# Substitutions in a nanobody against a Roadblock/LAMTOR2 domain protein

The target was a Roadblock/LAMTOR2 domain-containing protein from an Acidobacteriota bacterium.

Target sequence: MISGDKSVFDQILNSIKEKDLGFDNILIVDSDGIIIEKLDTHESDDTIAAECAGLFKETNRLSDEVALGETAFVQIQFSDKNLLISHVGKGYLMIGVQGDDRQLARSKFWLKVKSIQSLCIIES

Starting nanobody, numbered sequentially along the chain: QVQLQESGGGLVQAGGSLRLSCAASGSIFRIKTTDWDRQAPGKQRELVATILLNGRTIYADSVKGRFTISRDNAKNTVYLQMNSLKPEDTAVYYCNAMILLRDGRYREYWGQGTQVTVSS

Backbone model:
Amino acid sequence: MISGDKSVFDQILNSIKEKDLGFDNILIVDSDGIIIEKLDTHESDDTIAAECAGLFKETNRLSDEVALGETAFVQIQFSDKNLLISHVGKGYLMIGVQGDDRQLARSKFWLKVKSIQSLCIIES
Amino acid sequence: QVQLQESGGGLVQAGGSLRLSCAASGSIFRIKTTDWDRQAPGKQRELVATILLNGRTIYADSVKGRFTISRDNAKNTVYLQMNSLKPEDTAVYYCNAMILLRDGRYREYWGQGTQVTVSS
Repeated sequence: MISGDKSVFDQILNSIKEKDLGFDNILIVDSDGIIIEKLDTHESDDTIAAECAGLFKETNRLSDEVALGETAFVQIQFSDKNLLISHVGKGYLMIGVQGDDRQLARSKFWLKVKSIQSLCIIES
Repeated sequence: QVQLQESGGGLVQAGGSLRLSCAASGSIFRIKTTDWDRQAPGKQRELVATILLNGRTIYADSVKGRFTISRDNAKNTVYLQMNSLKPEDTAVYYCNAMILLRDGRYREYWGQGTQVTVSS
């Protein structure tokens, strides 16, 4: 982890917060499932981070088997909430816990855009 | 000490065109990304277009083919060319940018917005 990357993610999370997208939380996670930054603090943060990192790796293993390319985004719809996993690059993931179904499409789009912006800023 | 100033908004007939400008001033080392958002009365803010440092652009589906984002790095200015305007494009348009300051910090800045009204 590079400390400059953490600073960029801080600003990105604040930008997302200002848009009021209906997220209960957003976690920025490295390839080992370690939380780099988060929007808020919840008891389940470490579990979500670790499990989503593992799940993301499994989607890439599946794609490698059937030649679908790199996993860009994962949505898991639960009865109460949606779990969104957006690939940033450089080993980072952006994980959103979305509690407002009415904002799901809007929040997915913003999460993907912010992931792309984050990588561009970090690599530049 | 960075300021973003939008300009170019106004009233236009459906089918018409407008060009918005977002000029950045202050202690800027480099502008990393610039977004145009919009917010119509009673609606939530939505992304219209973004331009990245590497020149990549991303557009909302509702404006693809009609709007073009561009920049002039010498002037620290980003433009939004809006063609084939529709009444549903009526909104306050905001620019915001992720900026690397000369002191090395990254900060997001945003303007106060410019009104675009498209009459039918």

All structures and binding outcomes described here were computed, and none was measured experimentally.

## Ile58 to Asn and Asn96 to Met

In the starting nanobody, the initial baseline, CDR2 residue Ile58 lay against target Phe109 and Ile116, while framework Asn96 grazed target Lys19. The variant combining Ile58 to Asn with Asn96 to Met was predicted to bind far less tightly and was discarded. It could not be placed reliably on the target. A polar amide may suit the hydrophobic patch opposite position 58 poorly, but either substitution could have been responsible.

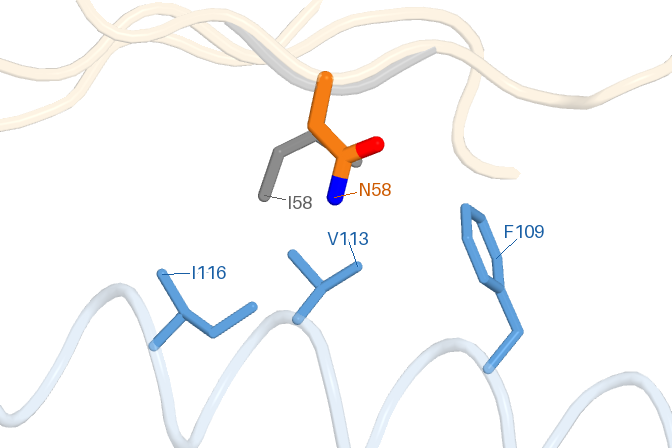
Ile58 to Asn, overlaid on the baseline pose, with the old side chain in gray, the new in orange, and target Phe109, Val113 and Ile116 in blue. The close-ups each come from a single predicted structure, whose polar contacts are dashed; the text counts only contacts that most of the models share.

## Asn54 to Met

This trial changed CDR2 residue Asn54, which only brushed target Cys120, to Met. The substitution was expected to weaken binding and was not kept. Met54 found no stable partner, and binder Glu108 lost its backbone hydrogen bond to target Gln11. Asparagine often supports tight turns, so the cost may have come from altered loop shape.

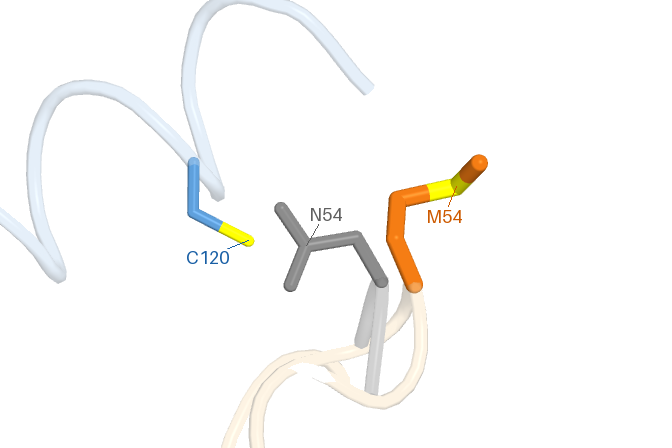
Asn54 to Met beside target Cys120.

## Asn54 to Val and Met98 to Leu

Binder Asn54, near target Cys120, became Val, while CDR3 residue Met98, which contacted target Gln11, Ile12 and Ile121, became Leu. Built into the baseline, the pair greatly loosened predicted binding and was dropped. No dependable binding orientation emerged. Branched leucine may not fit where flexible methionine did, although valine could also have disturbed CDR2.

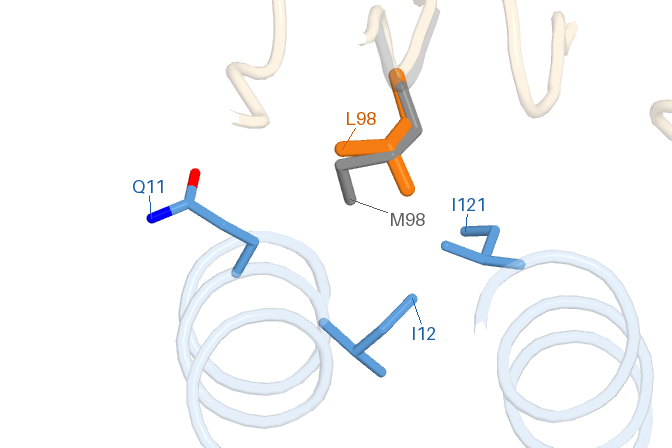
Met98 to Leu, overlaid on the baseline pose, with target Gln11, Ile12 and Ile121.

## Leu52 to Phe and Ile58 to Leu

In CDR2, Leu52 rested on target Gln117 and Cys120, and Ile58 on target Phe109 and Ile116. Applying Leu52 to Phe and Ile58 to Leu yielded a much looser predicted binder, so the baseline stood. The variant's placement was uncertain. Both positions remained hydrophobic, which suggests a problem of size or shape at one or both.

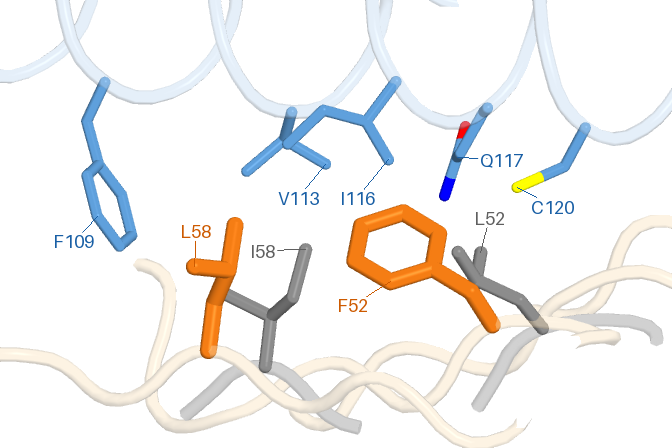
Leu52 to Phe and Ile58 to Leu, with target Phe109, Val113, Ile116, Gln117 and Cys120.

## Lys32 to Arg and Tyr59 to Leu

CDR1 residue Lys32 lay against target Ile121 and hydrogen-bonded to target Ser124, while CDR2 residue Tyr59 skimmed target Phe109. The variant with Lys32 to Arg and Tyr59 to Leu was computed to bind far less tightly and was set aside. It gave no trustworthy complex. Charge was conserved, so arginine's bulkier tip or the loss of structural support from tyrosine may have mattered.

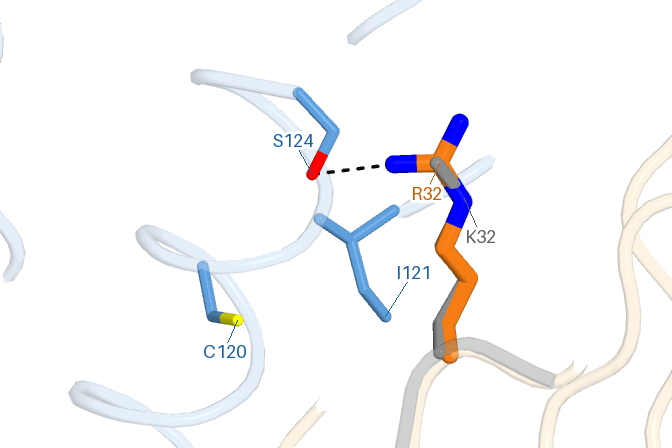
Lys32 to Arg near target Cys120, Ile121 and Ser124.

## Thr33 to Phe

CDR1 residue Thr33 contacted target Gln117 and Ile121. There was reason to expect that Thr33 to Phe made binding stronger, and this variant became the baseline. Phe33 retained both contacts and also reached target Ile12. Binder Met98 lost contact with target Ile12 and Ile121, and binder Glu108 lost its backbone hydrogen bond to target Gln11. The ring probably filled the hydrophobic space between the two isoleucines well enough to outweigh those losses.

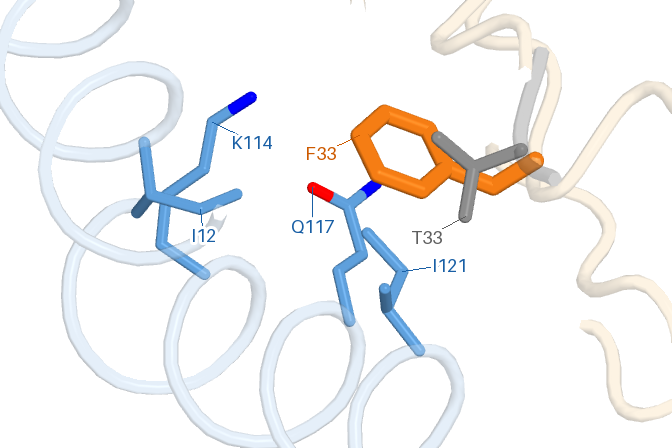
Thr33 to Phe among target Ile12, Lys114, Gln117 and Ile121.

## Asn54 to Ile

Binder Asn54 still made only marginal contact with target Cys120. Introduced into the new baseline, Asn54 to Ile loosened modelled binding and was not retained. Like methionine, isoleucine made no persistent target contact, so it probably gave up asparagine's contribution to the loop without compensating packing.

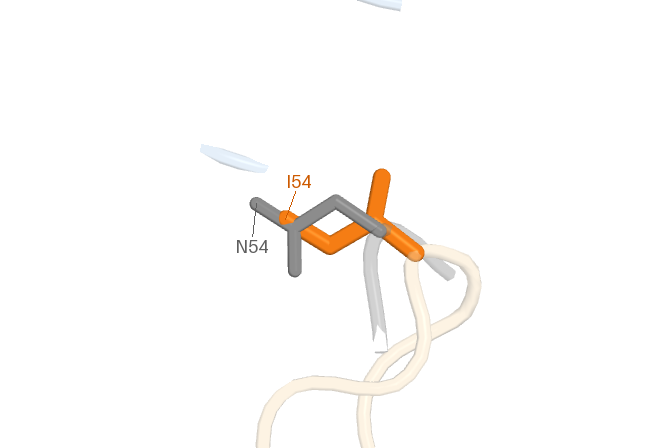
Asn54 to Ile, with no target residue near enough to be drawn.

## Phe33 to Met

Binder Phe33 spanned target Ile12, Gln117 and Ile121. Changing Phe33 to Met yielded a far looser predicted binder, and phenylalanine stayed. Met33 kept the latter two contacts but missed Ile12. Binder Asp35 lost its salt bridge to target Lys114, and binder Ile58 left target Phe109. New contacts from binder Asn54 and Met98, to target Cys120 and Ile121 respectively, apparently did not compensate. The site seemed to favor a broad, rigid ring over a flexible hydrophobic chain.

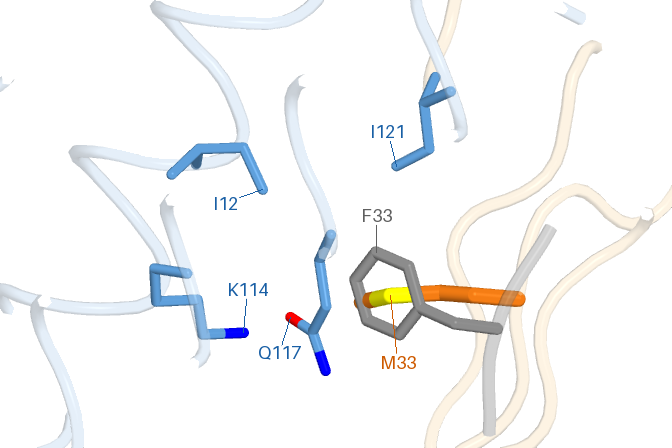
Phe33 to Met among target Ile12, Lys114, Gln117 and Ile121.

## Ile58 to Phe and Tyr106 to Leu

Binder Ile58 touched target Phe109 and Ile116, and CDR3 residue Tyr106 touched target Val8 and Ile121. The variant with Ile58 to Phe and Tyr106 to Leu was predicted to bind more tightly, and both substitutions were carried forward. Leu106 kept tyrosine's contacts and added target Gln11. Phe58 contacted only target Ile116, which binder Arg56 no longer reached. Leucine may have fitted the nonpolar surface more closely, but the two contributions were not separated.

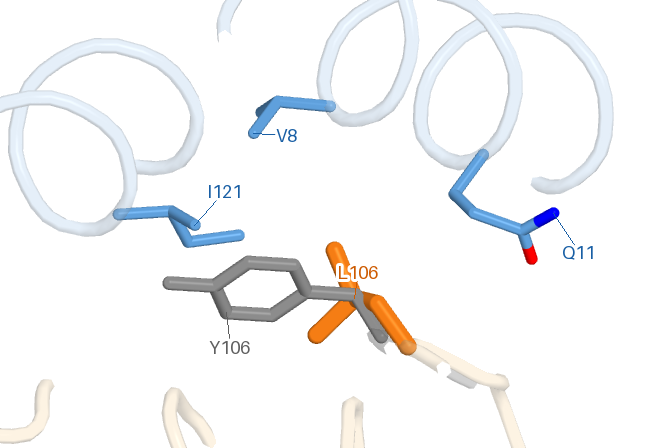
Tyr106 to Leu against target Val8, Gln11 and Ile121.

## Phe33 to Asp and Asn54 to Tyr

Binder Phe33, seated on target Ile12, Gln117 and Ile121, became Asp, and binder Asn54, at the edge of target Cys120, became Tyr. The pair was expected to make binding much weaker and was rejected. The bound arrangement was unresolved. Placing a carboxylate between two isoleucines was probably costly, though tyrosine may have contributed.

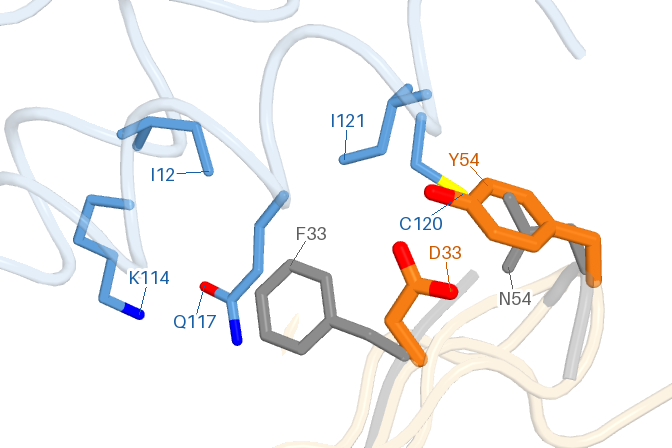
Phe33 to Asp and Asn54 to Tyr, overlaid on the baseline pose, with target Ile12, Lys114, Gln117, Cys120 and Ile121.

## Asp35 to Glu

CDR1 residue Asp35 formed a salt bridge with target Lys114 and a hydrogen bond with target Gln117. Engineered into the baseline, Asp35 to Glu roughly preserved predicted binding and was not adopted. Glu35 kept both interactions, added a salt bridge to target Lys19 and touched target Trp110. The longer side chain's flexibility may have offset these additions.

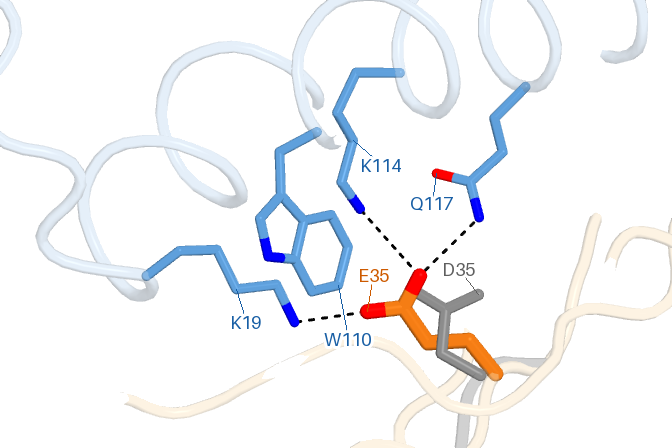
Asp35 to Glu with target Lys19, Trp110, Lys114 and Gln117.

## Phe58 to Trp and Leu106 to Thr

Binder Phe58 rested on target Ile116, and binder Leu106 on target Val8, Gln11 and Ile121. Phe58 to Trp with Leu106 to Thr yielded a much looser binder in the predictions, leaving the baseline unchanged. No reliable pose was obtained. Tryptophan may have been too bulky, or threonine too short and polar.

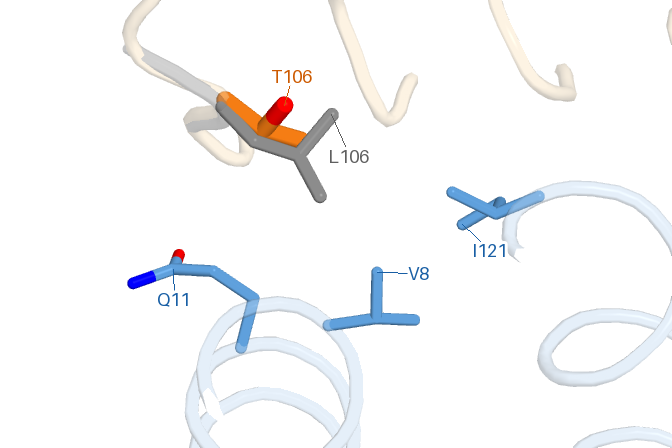
Leu106 to Thr, overlaid on the baseline pose, with target Val8, Gln11 and Ile121.

## Asp35 to Met and Leu106 to Ile

Binder Asp35, the partner of target Lys114 and Gln117, became Met, while binder Leu106, against target Val8, Gln11 and Ile121, became Ile. This variant was computed to bind far less tightly and was discarded. The nanobody shifted, leaving Met35 on target Val113 and Ile106 on target Val8 alone. Binder Phe33 moved from target Ile12 and Ile121 to Ile116 and Cys120, and binder Lys32 also lost target Ile121. Removing the carboxylate may have released a positioning anchor, although isoleucine's role was not isolated.

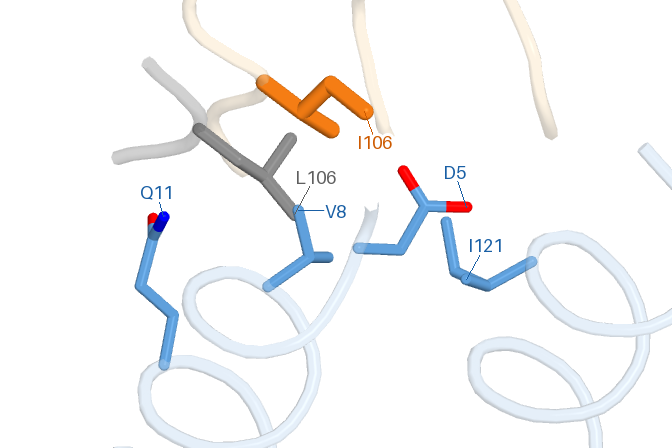
Leu106 to Ile near target Asp5, Val8, Gln11 and Ile121.

## Leu106 to Met and Glu108 to Lys

In CDR3, Leu106 contacted target Val8, Gln11 and Ile121, while Glu108 touched and hydrogen-bonded to target Ser15. Leu106 to Met with Glu108 to Lys was expected to weaken binding greatly, and neither was kept. Met106 lacked the Gln11 contact, and Lys108 sat close to target Lys114. Binder Asp37 lost its salt bridge to target Lys19, and binder Phe33 lost target Ile12. Repulsion between the lysines was a plausible cause, though methionine may have shared responsibility.

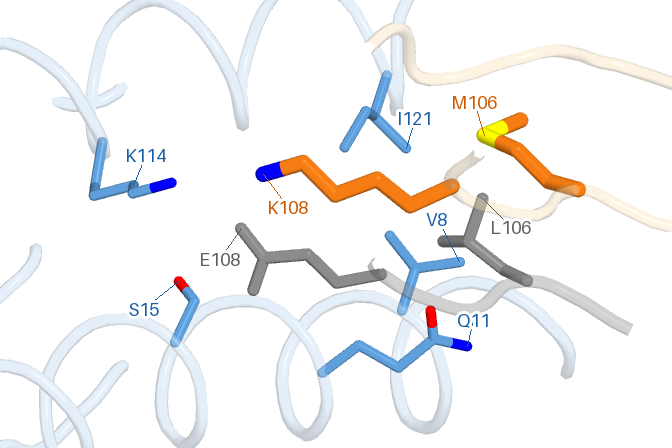
Leu106 to Met and Glu108 to Lys, with target Val8, Gln11, Ser15, Lys114 and Ile121.

## Arg107 to Pro and Glu108 to Phe

Binder Arg107 scarcely reached target Gln11, and binder Glu108 hydrogen-bonded to target Ser15. Built into the baseline, Arg107 to Pro and Glu108 to Phe tightened predicted binding, and both were kept. Pro107 remained peripheral. Phe108 lay across target Asn14 and Ser15 and made a backbone hydrogen bond to target Gln11. Binder Phe33 gained target Ser15, while framework contacts with target Arg106, Phe109 and Val113 gave way to added packing on Lys19 and Asp20. Proline may have stiffened CDR3 while the ring covered more helix surface, but neither was tested alone.

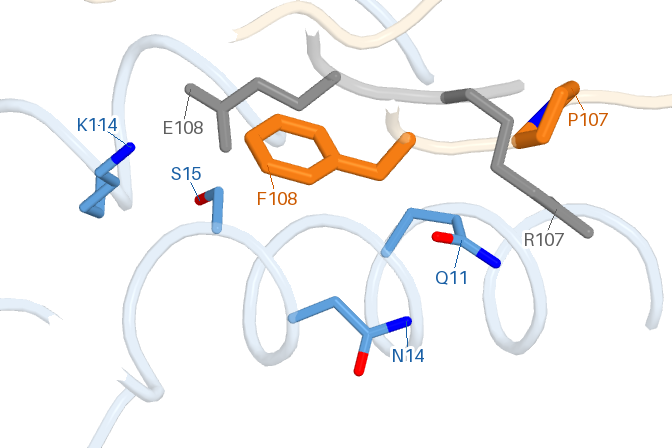
Arg107 to Pro and Glu108 to Phe, with target Gln11, Asn14, Ser15 and Lys114.

## The final design and what the predictions favored

The best design combined Thr33 to Phe, Ile58 to Phe, Tyr106 to Leu, Arg107 to Pro and Glu108 to Phe. It was predicted to bind far more tightly than the starting nanobody, with a confidently modelled interface.

Final sequence: QVQLQESGGGLVQAGGSLRLSCAASGSIFRIKFTDWDRQAPGKQRELVATILLNGRTFYADSVKGRFTISRDNAKNTVYLQMNSLKPEDTAVYYCNAMILLRDGRLPFYWGQGTQVTVSS

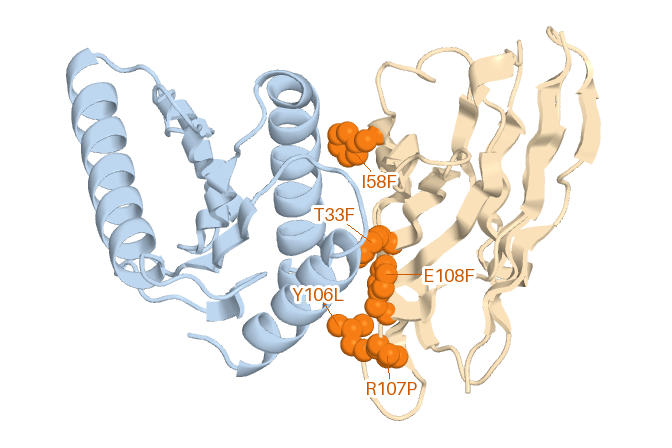
The final complex, with the target in pale blue, the binder in pale orange and the substituted side chains as orange spheres.

The predictions favored hydrophobic side chains fitted to the target's helices. The clearest case was an aromatic ring at binder position 33, bridging target Ile12 and Ile121. In the final model, binder Phe58 covered target Phe109, Val113 and Ile116, binder Leu106 met target Val8, and binder Phe108, beside Pro107, lay on target Asn14 and Ser15. Support for these four residues came only from paired substitutions.

The predictions also favored an acid at binder position 35, either Asp or Glu, facing target Lys19, Lys114 and Gln117, with binder Asp37 also pairing with Lys19. Binder Lys32, Leu52 and Met98 kept interface roles, and each paired trial that replaced one fared much worse. The results argued against hydrophobic replacements for binder Asn54 and against losing the ring at 33. Less directly, they argued against a neutral residue at 35, small polar residues at 58 or 106, tryptophan at 58, and a positive charge at 108 near target Lys114.